# Reading a Helical Interface: A Minibinder on a TusA-Family Protein

The most distinctive feature of this site is a tyrosine on the target's surface, carried on a helix just after a Pro-Cys-Pro stretch. Around it lie greasy side chains, a lysine, an arginine and several glutamates. The target is a sulfurtransferase TusA family protein from Cyanophyceae; the binder is a 70-residue helical minibinder. Every structure and every verdict below was computed; nothing was measured.

Target sequence: MSASCSRSWPVTTAARGTRPITGAACSVACSASVTDLDLRGTPCPLNYIRTKLALEGLAPGATLQVSLDRGEPEQMVGEGLLHAGHGVVVEPHPLDSGAVVLHVTVDG

Starting binder: PPRPDRAALLALFRALDELIEAAKTNRRAARRAARRFRRELRRASGRFNRRTFRELERYVDEILRRFLRA

Predicted complex (target, then binder):
């Protein structure tokens, strides 16, 4: 029945975001289905492509967390996402001083 | 003013955005957007190594294949 429906891009491997967020993060909605994507070491524009494809698999209003190296990756991907109309918030990476995390909303 | 490679990357990102959206509408629009993306990629060719170009072409082909299966 649903053999060929929403199977256009399988995100079940790494970018699915099926992580145990329910145990610790009950601050905002307790159901924050946050997908994270680690693109440190991934050059422009591959990092942007990976980000856009991950966003296409998310529902409106969902958030994608993207880890990027500081400098050109951070600046270029962030600017591209803002120009595309996404909401973007940049924070330092908690475990890597050479990286940042972009919190990207689908319906920017 | 931004470095030339920055402007080229932003133009490439915008062309990618248009390709993704066009691929959801119809084949003619998707082909037009893909030509624009490849033009911007050639304009930026001095910034990317051969492996990156190969992966970019692979992603474009996947976008066209997956979204044009209407």
């Amino acid at each position: 029945m649903s053999a060929s429906c929403s199977r256009s891009w399988p995100v079940t491997t790494a970018a699915r975001g099926t992580r145990p967020i329910t145990g610790a993060a009950c601050s905002v909605a307790c159901s924050a289905s946050v997908t994270d994507l680690d693109l440190r070491g991934t050059p422009c524009p591959l990092n942007y492509i990976r980000t856009k494809l991950a966003l296409e698999g998310l529902a409106p209003g969902a958030t994608l967390q993207v880890s990027l190296d500081r400098g050109e990756p951070e600046q270029m991907v962030g600017e591209g996402l803002l120009h595309a109309g996404h909401g973007v918030v940049v924070e330092p990476h908690p475990l890597d001083s050479g990286a940042v995390v972009l919190h990207v909303t689908v319906d920017g | 003013p931004p470095r030339p490679d920055r402007a080229a990357l932003l133009a490439l990102f915008r062309a990618l955005d248009e390709l993704i959206e066009a691929a959801k509408t119809n084949r003619r629009a998707a082909r037009r957007a893909a030509r624009r993306f490849r033009r911007e990629l050639r304009r930026a060719s001095g910034r990317f190594n051969r492996r990156t170009f190969r992966e970019l072409e692979r992603y474009v082909d996947e976008i066209l294949r997956r979204f044009l299966r209407a």

The tyrosine is the target's Tyr48. In the starting model, the binder's Phe13 lay against it, together with the target's Pro45 and Met76. The binder's Asp17 hydrogen-bonded to Tyr48 and paired with the target's Lys52. Further along binder helix 1, Lys24 faced the target's Glu56, while Arg6 faced its Glu79. Binder helix 3 covered the target's Leu46, Ile49 and Leu53, chiefly through Leu56, Tyr59 and Ile63.

Each round changed the working design, the best one so far. Try to guess each outcome from its heading before reading on.

## Round 1: L9M and R47Y

Per the computed run, L9M and R47Y together appeared to be neutral, so the working design stayed as it was. On binder helix 1, Leu9 touched the target's Cys44, Pro45 and Met76, and Met9 kept all three. Residue 47, on helix 2, had no steady partner before or after. Swapping one flexible, greasy side chain for another probably changed little.

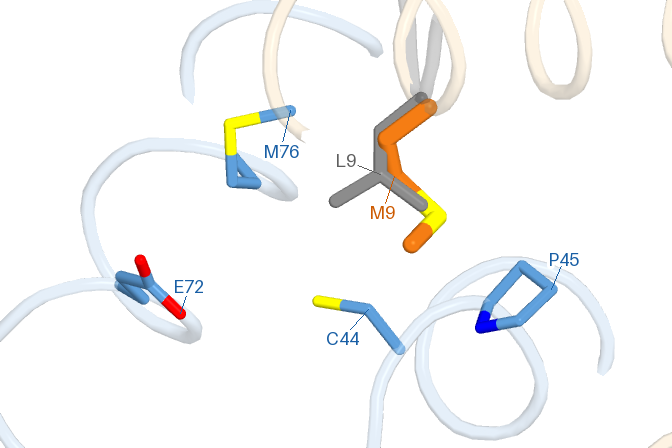
L9M near the target's Cys44, Pro45, Glu72 and Met76; the old side chain is gray, the new one orange and the target's residues blue. The close-ups each come from a single predicted structure, whose polar contacts are dashed; the description keeps to bonds found in a majority of the models.

## Round 2: D17R and F48M

Note on D17R with F48M: the pair was predicted to weaken affinity for the target severely, and it was dropped. Asp17 had bonded to the target's Tyr48 and paired with its Lys52; Phe48, in a loop, had rested on the target's Pro45. The variant gave no trustworthy bound model. Arg17 would set positive charge against Lys52, a likely problem, though the two mutations were not separated.

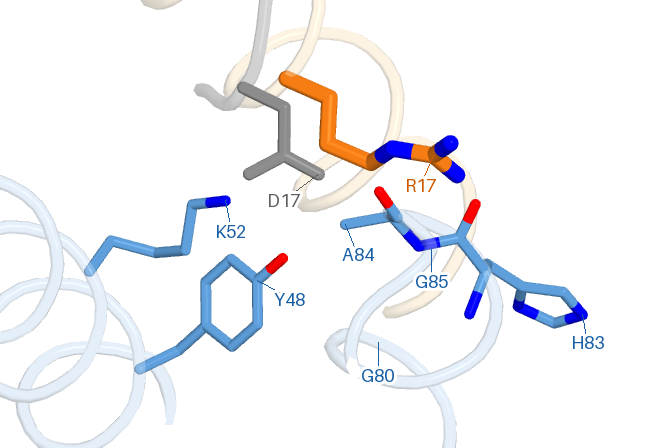
D17R, laid onto the earlier design's pose, near the target's Tyr48, Lys52, Gly80, His83, Ala84 and Gly85.

## Round 3: L10F and K24R

With L10F and K24R, the binder was predicted to hold the target just as firmly, and the working design was kept. Phe10 touched the target's Met76 and Glu79, as Leu10 had. Arg24 kept the salt bridge to the target's Glu56, presumably because it carries the same positive charge as lysine. A close approach between the binder's Glu21 and Glu56, both negative, disappeared without visible benefit.

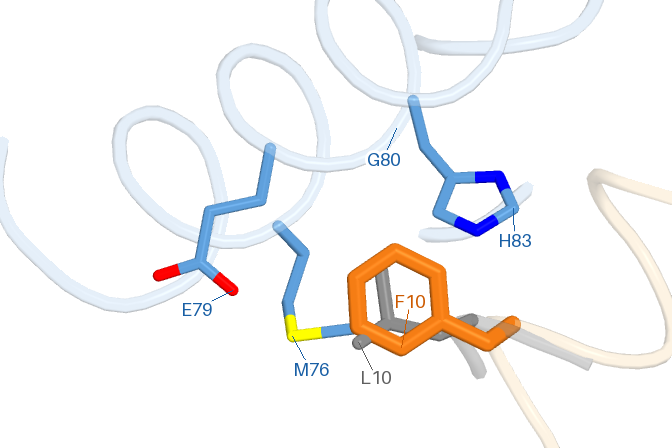
L10F near the target's Met76, Glu79, Gly80 and His83.

## Round 4: L10F

Logged L10F on its own. Predicted affinity for the target: maintained, with no change to the working design. Phe10 again met the target's Met76 and Glu79, just as leucine had. Both side chains are hydrophobic, which may be all this position needed here.

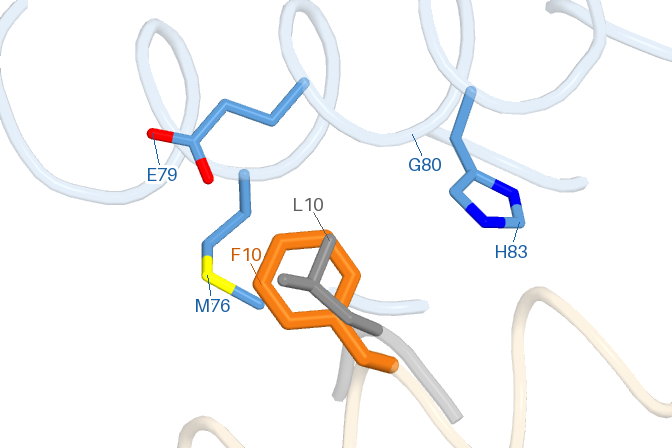
L10F, tested alone, near the target's Met76, Glu79, Gly80 and His83.

## Round 5: D17E and K24Q

In the predictions, D17E and K24Q together appeared to compromise binding badly, and the pair was rejected. The interface could no longer be modelled with confidence. Glu17 kept the negative charge of Asp17 but was longer; Gln24 lost the positive charge that had answered the target's Glu56. Either change could have hurt, and this round cannot say which did.

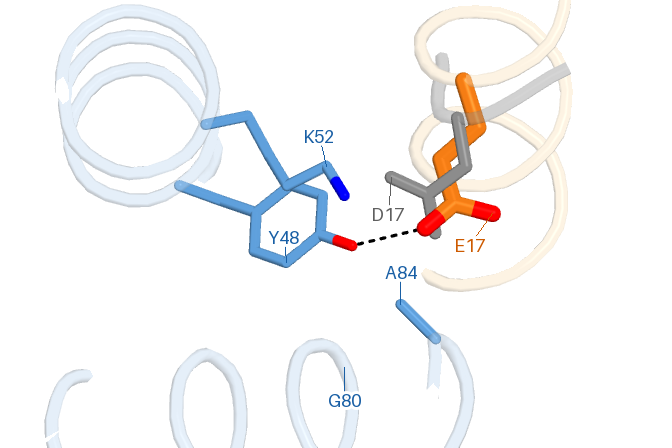
D17E near the target's Tyr48, Lys52, Gly80 and Ala84.

## Round 6: P1S

Note on P1S: it was predicted to improve affinity for the target, and it was carried forward into the working design. Residue 1 sits at the binder's loose N-terminal end and had no steady target contact as either proline or serine. The contacts do not explain the gain.

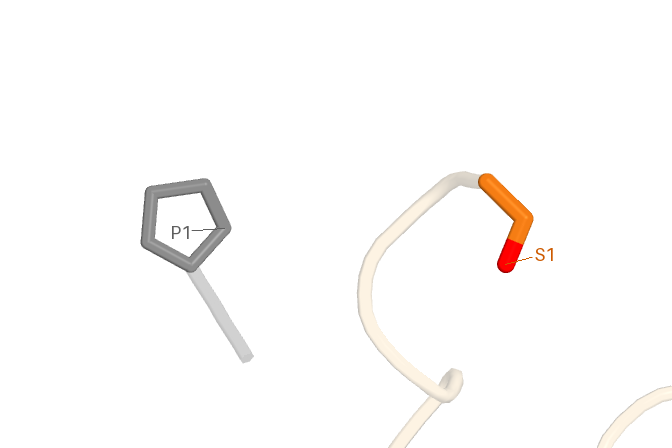
P1S, with the old binder laid onto the new pose; no target residue is close enough to be drawn.

## Round 7: L12R

With L12R, the binder was predicted to hold the target less firmly, and the working design stood. Leu12, on helix 1, only grazed the target's Pro45, and so did Arg12. Elsewhere, the binder's Leu9 gained the target's Glu72 and its Phe37 gained Ile49, yet the ranking still fell. A charged side chain beside a nonpolar proline may have been a poor exchange for leucine.

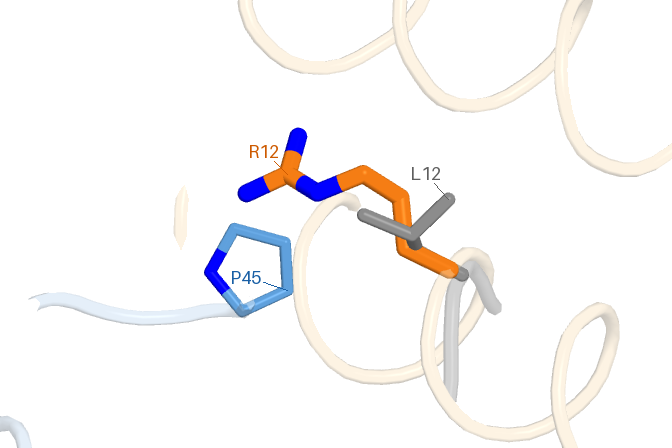
L12R near the target's Pro45.

## Round 8: L56Y

Logged L56Y. Predicted affinity for the target: maintained, so the working design did not change. Leu56, on helix 3, lay against the target's Pro45 and Leu46, and Tyr56 did the same. The aromatic ring apparently served as well as the smaller leucine.

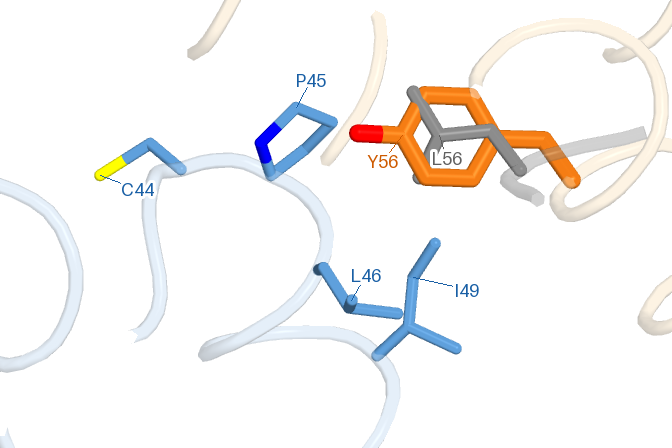
L56Y near the target's Cys44, Pro45, Leu46 and Ile49.

## Round 9: D17K and E55S

Per the computed run, D17K and E55S together appeared to compromise binding severely, and neither was kept. Asp17 had engaged the target's Tyr48 and Lys52; Glu55, on helix 3, had lain along its Leu46. No reliable pose came back. Lys17 would face Lys52 with like charge, a plausible cause, but E55S was changed at the same time.

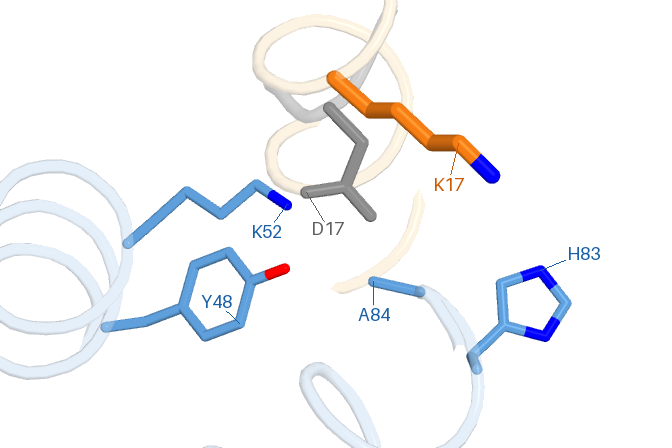
D17K near the target's Tyr48, Lys52, His83 and Ala84.

## Round 10: F13V

Note on F13V: this single mutation was predicted to weaken affinity for the target severely, and it was discarded. Phe13 had covered the target's Pro45, Tyr48 and Met76 from the middle of the helix 1 surface. With Val13, the model lost any dependable placement. Valine is much smaller and has no ring, so it probably left this patch poorly filled.

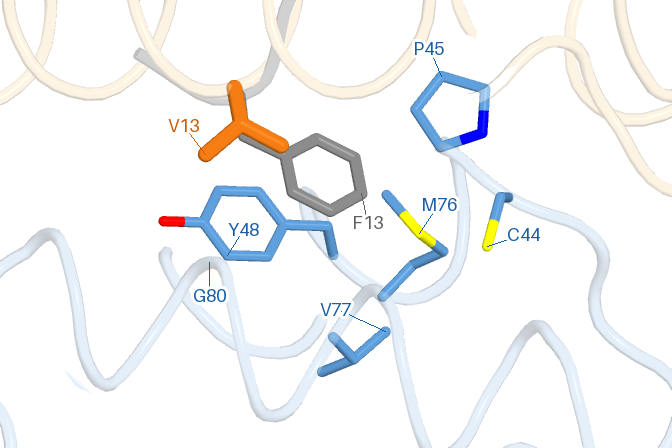
F13V, laid onto the earlier design's pose, near the target's Cys44, Pro45, Tyr48, Met76, Val77 and Gly80.

## Round 11: F13H and L56R

With F13H and L56R, the binder was predicted to hold the target far less firmly, and the working design remained. Phe13 had met the target's Pro45, Tyr48 and Met76, while Leu56 had met Pro45 and Leu46. Once again, no pose could be trusted. Both replacements were more polar than the originals, a likely mismatch for greasy neighbors, but their separate effects are unknown.

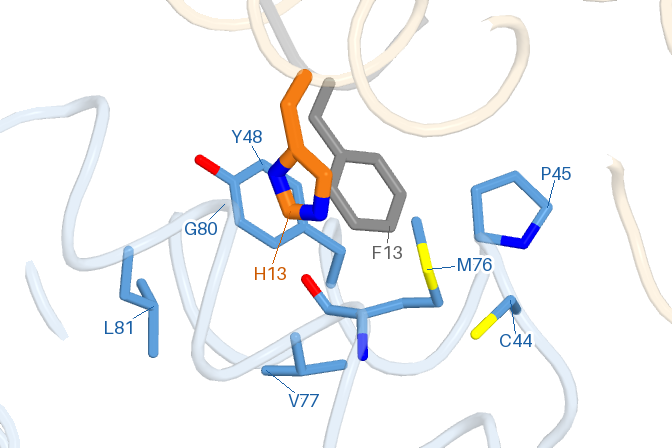
F13H, laid onto the earlier design's pose, near the target's Cys44, Pro45, Tyr48, Met76, Val77, Gly80 and Leu81.

## Round 12: L10F and T52I

Logged L10F with T52I. Predicted affinity for the target: improved, and both mutations entered the working design. Phe10 kept the target's Met76 and Glu79 and added Gly80. On helix 3, Thr52 had touched the target's Leu46; Ile52 reached Pro43 as well. The added hydrophobic surface may have helped. L10F alone had been neutral in an earlier background, so T52I or the combination may matter, but T52I was never tested alone.

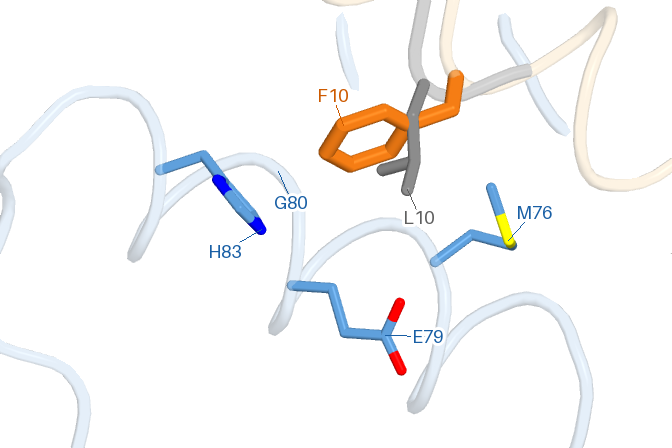
L10F near the target's Met76, Glu79, Gly80 and His83.

## Round 13: L16F and I20L

In the predictions, L16F and I20L together appeared to boost binding, and both were carried forward. On helix 1, Leu16 had touched the target's Tyr48, Ile49 and Lys52; Phe16 gave up Tyr48 and gained Leu53. Leu20 kept Ile20's contacts with Lys52 and Glu56. Elsewhere, the binder's Phe37 met Ile49 and its Tyr59 hydrogen-bonded to Arg50. A larger hydrophobic residue at 16 may have suited the Ile49–Leu53 surface, though the pair shares the credit.

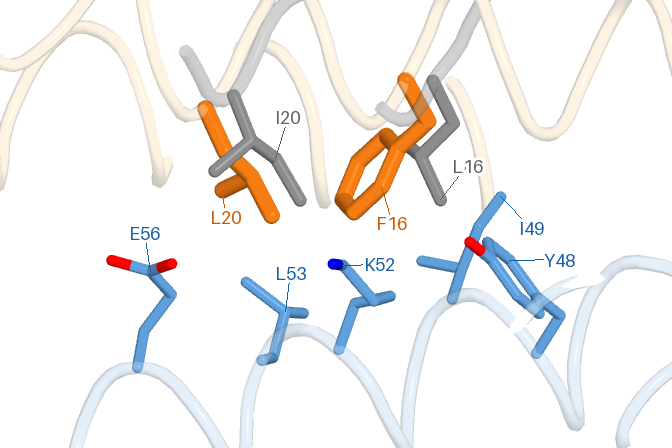
L16F and I20L near the target's Tyr48, Ile49, Lys52, Leu53 and Glu56.

## Round 14: F10Q and F13W

Note on F10Q with F13W: the pair was predicted to weaken affinity for the target, and the working design was retained. Gln10 kept only a faint hold on the target's Met76 and Glu79. Trp13 kept Phe13's contacts and added Cys44, Val77 and Gly80. More contacts did not mean a better ranking. The loss of hydrophobic surface at 10 may have contributed, but the bulkier ring at 13 could also be at fault.

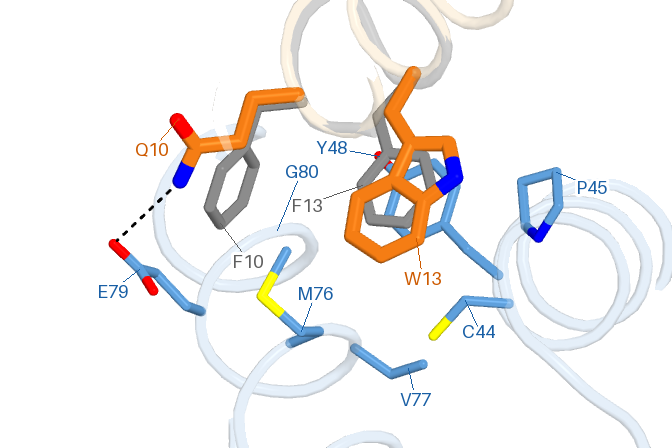
F13W and F10Q, with the old binder laid onto the new pose, near the target's Cys44, Pro45, Tyr48, Met76, Val77, Glu79 and Gly80.

## Round 15: L12Y and F16Y

With L12Y and F16Y, the binder was predicted to hold the target far less firmly, and both were dropped. Tyr12 touched the target's Pro45 more fully than Leu12 had. Tyr16 kept Ile49 and Lys52 but lost Leu53. A hydroxyl group near that greasy surface may have been unwelcome, though the contacts hardly account for so large a fall.

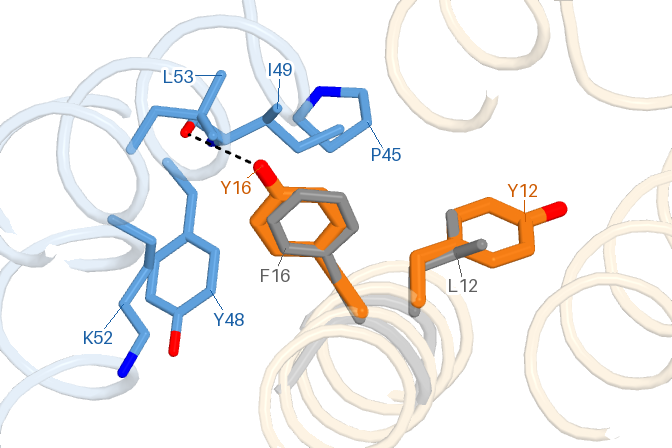
F16Y and L12Y near the target's Pro45, Tyr48, Ile49, Lys52 and Leu53.

## Round 16: R14M and L20F

Logged R14M with L20F. Predicted affinity for the target: worsened, so the working design stayed put. Met14 still lay beside the target's His83, as Arg14 had. Phe20 added Leu53 to Lys52 and Glu56, but the binder's Phe16 lost Leu53 and its Phe37 lost Ile49. The larger ring at 20 may have displaced its neighbor, although other contacts were gained and R14M cannot be ruled out.

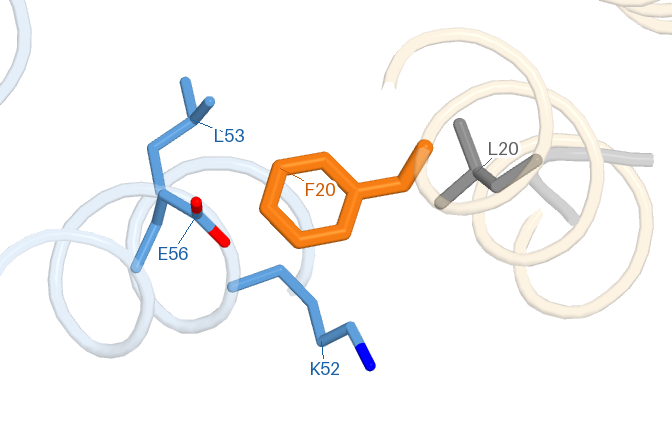
L20F near the target's Lys52, Leu53 and Glu56.

## Round 17: F37D and Y59F

Per the computed run, F37D and Y59F together appeared to compromise binding severely, and the working design was unchanged. Phe37, on helix 2, had touched the target's Ile49; Asp37 touched nothing steadily. Phe59 kept Tyr59's neighbors, Leu46, Ile49, Arg50 and Leu53, but lost the hydrogen bond to Arg50. Phenylalanine has no hydroxyl to replace it. Phe16 also lost Lys52 and Leu53, so the blame cannot be assigned to one mutation.

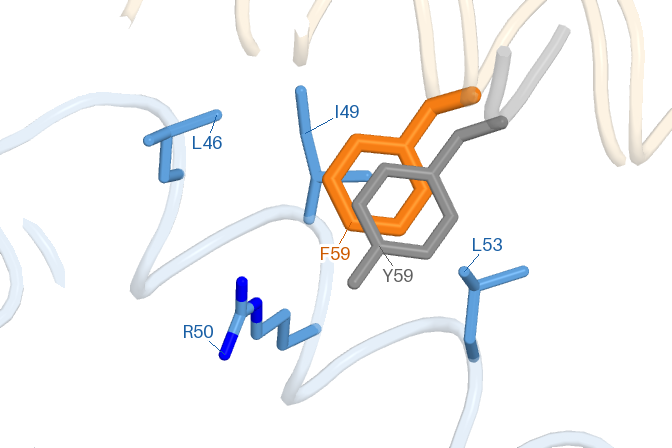
Y59F near the target's Leu46, Ile49, Arg50 and Leu53.

## Round 18: L56T

Note on L56T: it was predicted to improve affinity for the target, and it was adopted. Leu56 had met the target's Pro45, Leu46 and Ile49; Thr56 kept only Ile49. The binder's Phe16 regained Tyr48, while Leu9, Leu20 and Phe37 each lost a contact. On balance contacts were lost, so they do not explain the gain.

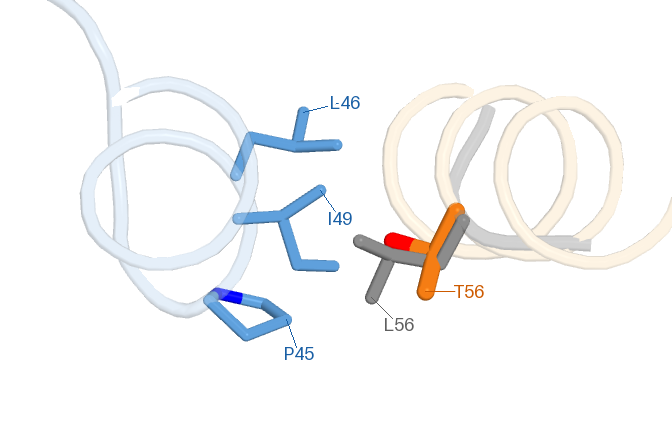
L56T, with the old binder laid onto the new pose, near the target's Pro45, Leu46 and Ile49.

## The final design

The last working design was the best overall, and was predicted to bind far better than the start. It carried P1S, L10F, L16F, I20L, T52I and L56T.

Final binder: SPRPDRAALFALFRAFDELLEAAKTNRRAARRAARRFRRELRRASGRFNRRIFRETERYVDEILRRFLRA

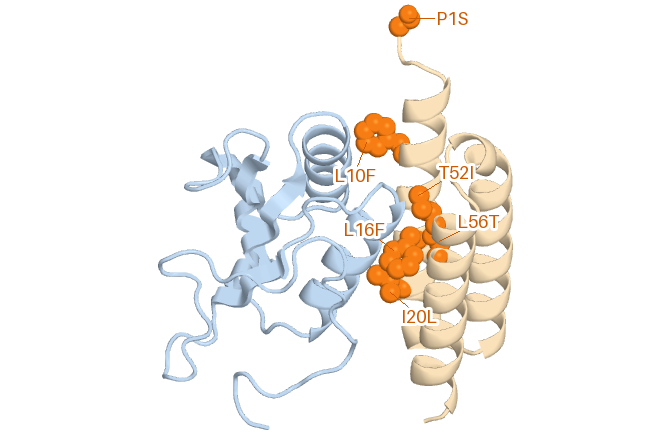
The whole final complex, with the target pale blue, the binder pale orange and the side chains that differ from the start shown as orange spheres.

## What this target wants from a binder

The predictions favor a hydrophobic stripe along helix 1. Phenylalanine at 13 is the clearest case: valine alone was predicted to be severely damaging, and histidine and tryptophan fared poorly in pairs. Phenylalanine at 16 and leucine at 20 came in together with a predicted gain. Leucine at 12 looked better than arginine. Position 10 accepted leucine or phenylalanine, while glutamine appeared only in a losing pair.

Charge should answer charge. Keep aspartate at 17, facing the target's Tyr48 and Lys52; arginine, lysine and glutamate all accompanied severe predicted losses, though always beside a second mutation. Keep a positive residue at 24 opposite Glu56: arginine was tolerated, while glutamine appeared only in a failed pair.

On helix 3, the predictions favor isoleucine at 52, with the credit shared with Phe10, and tyrosine at 59, with less certainty. Position 56 is more permissive: tyrosine matched leucine and threonine surpassed it, while arginine failed alongside F13H. Avoid shrinking the ring at 13 or putting positive charge opposite Lys52, and do not judge a mutation by its number of contacts alone.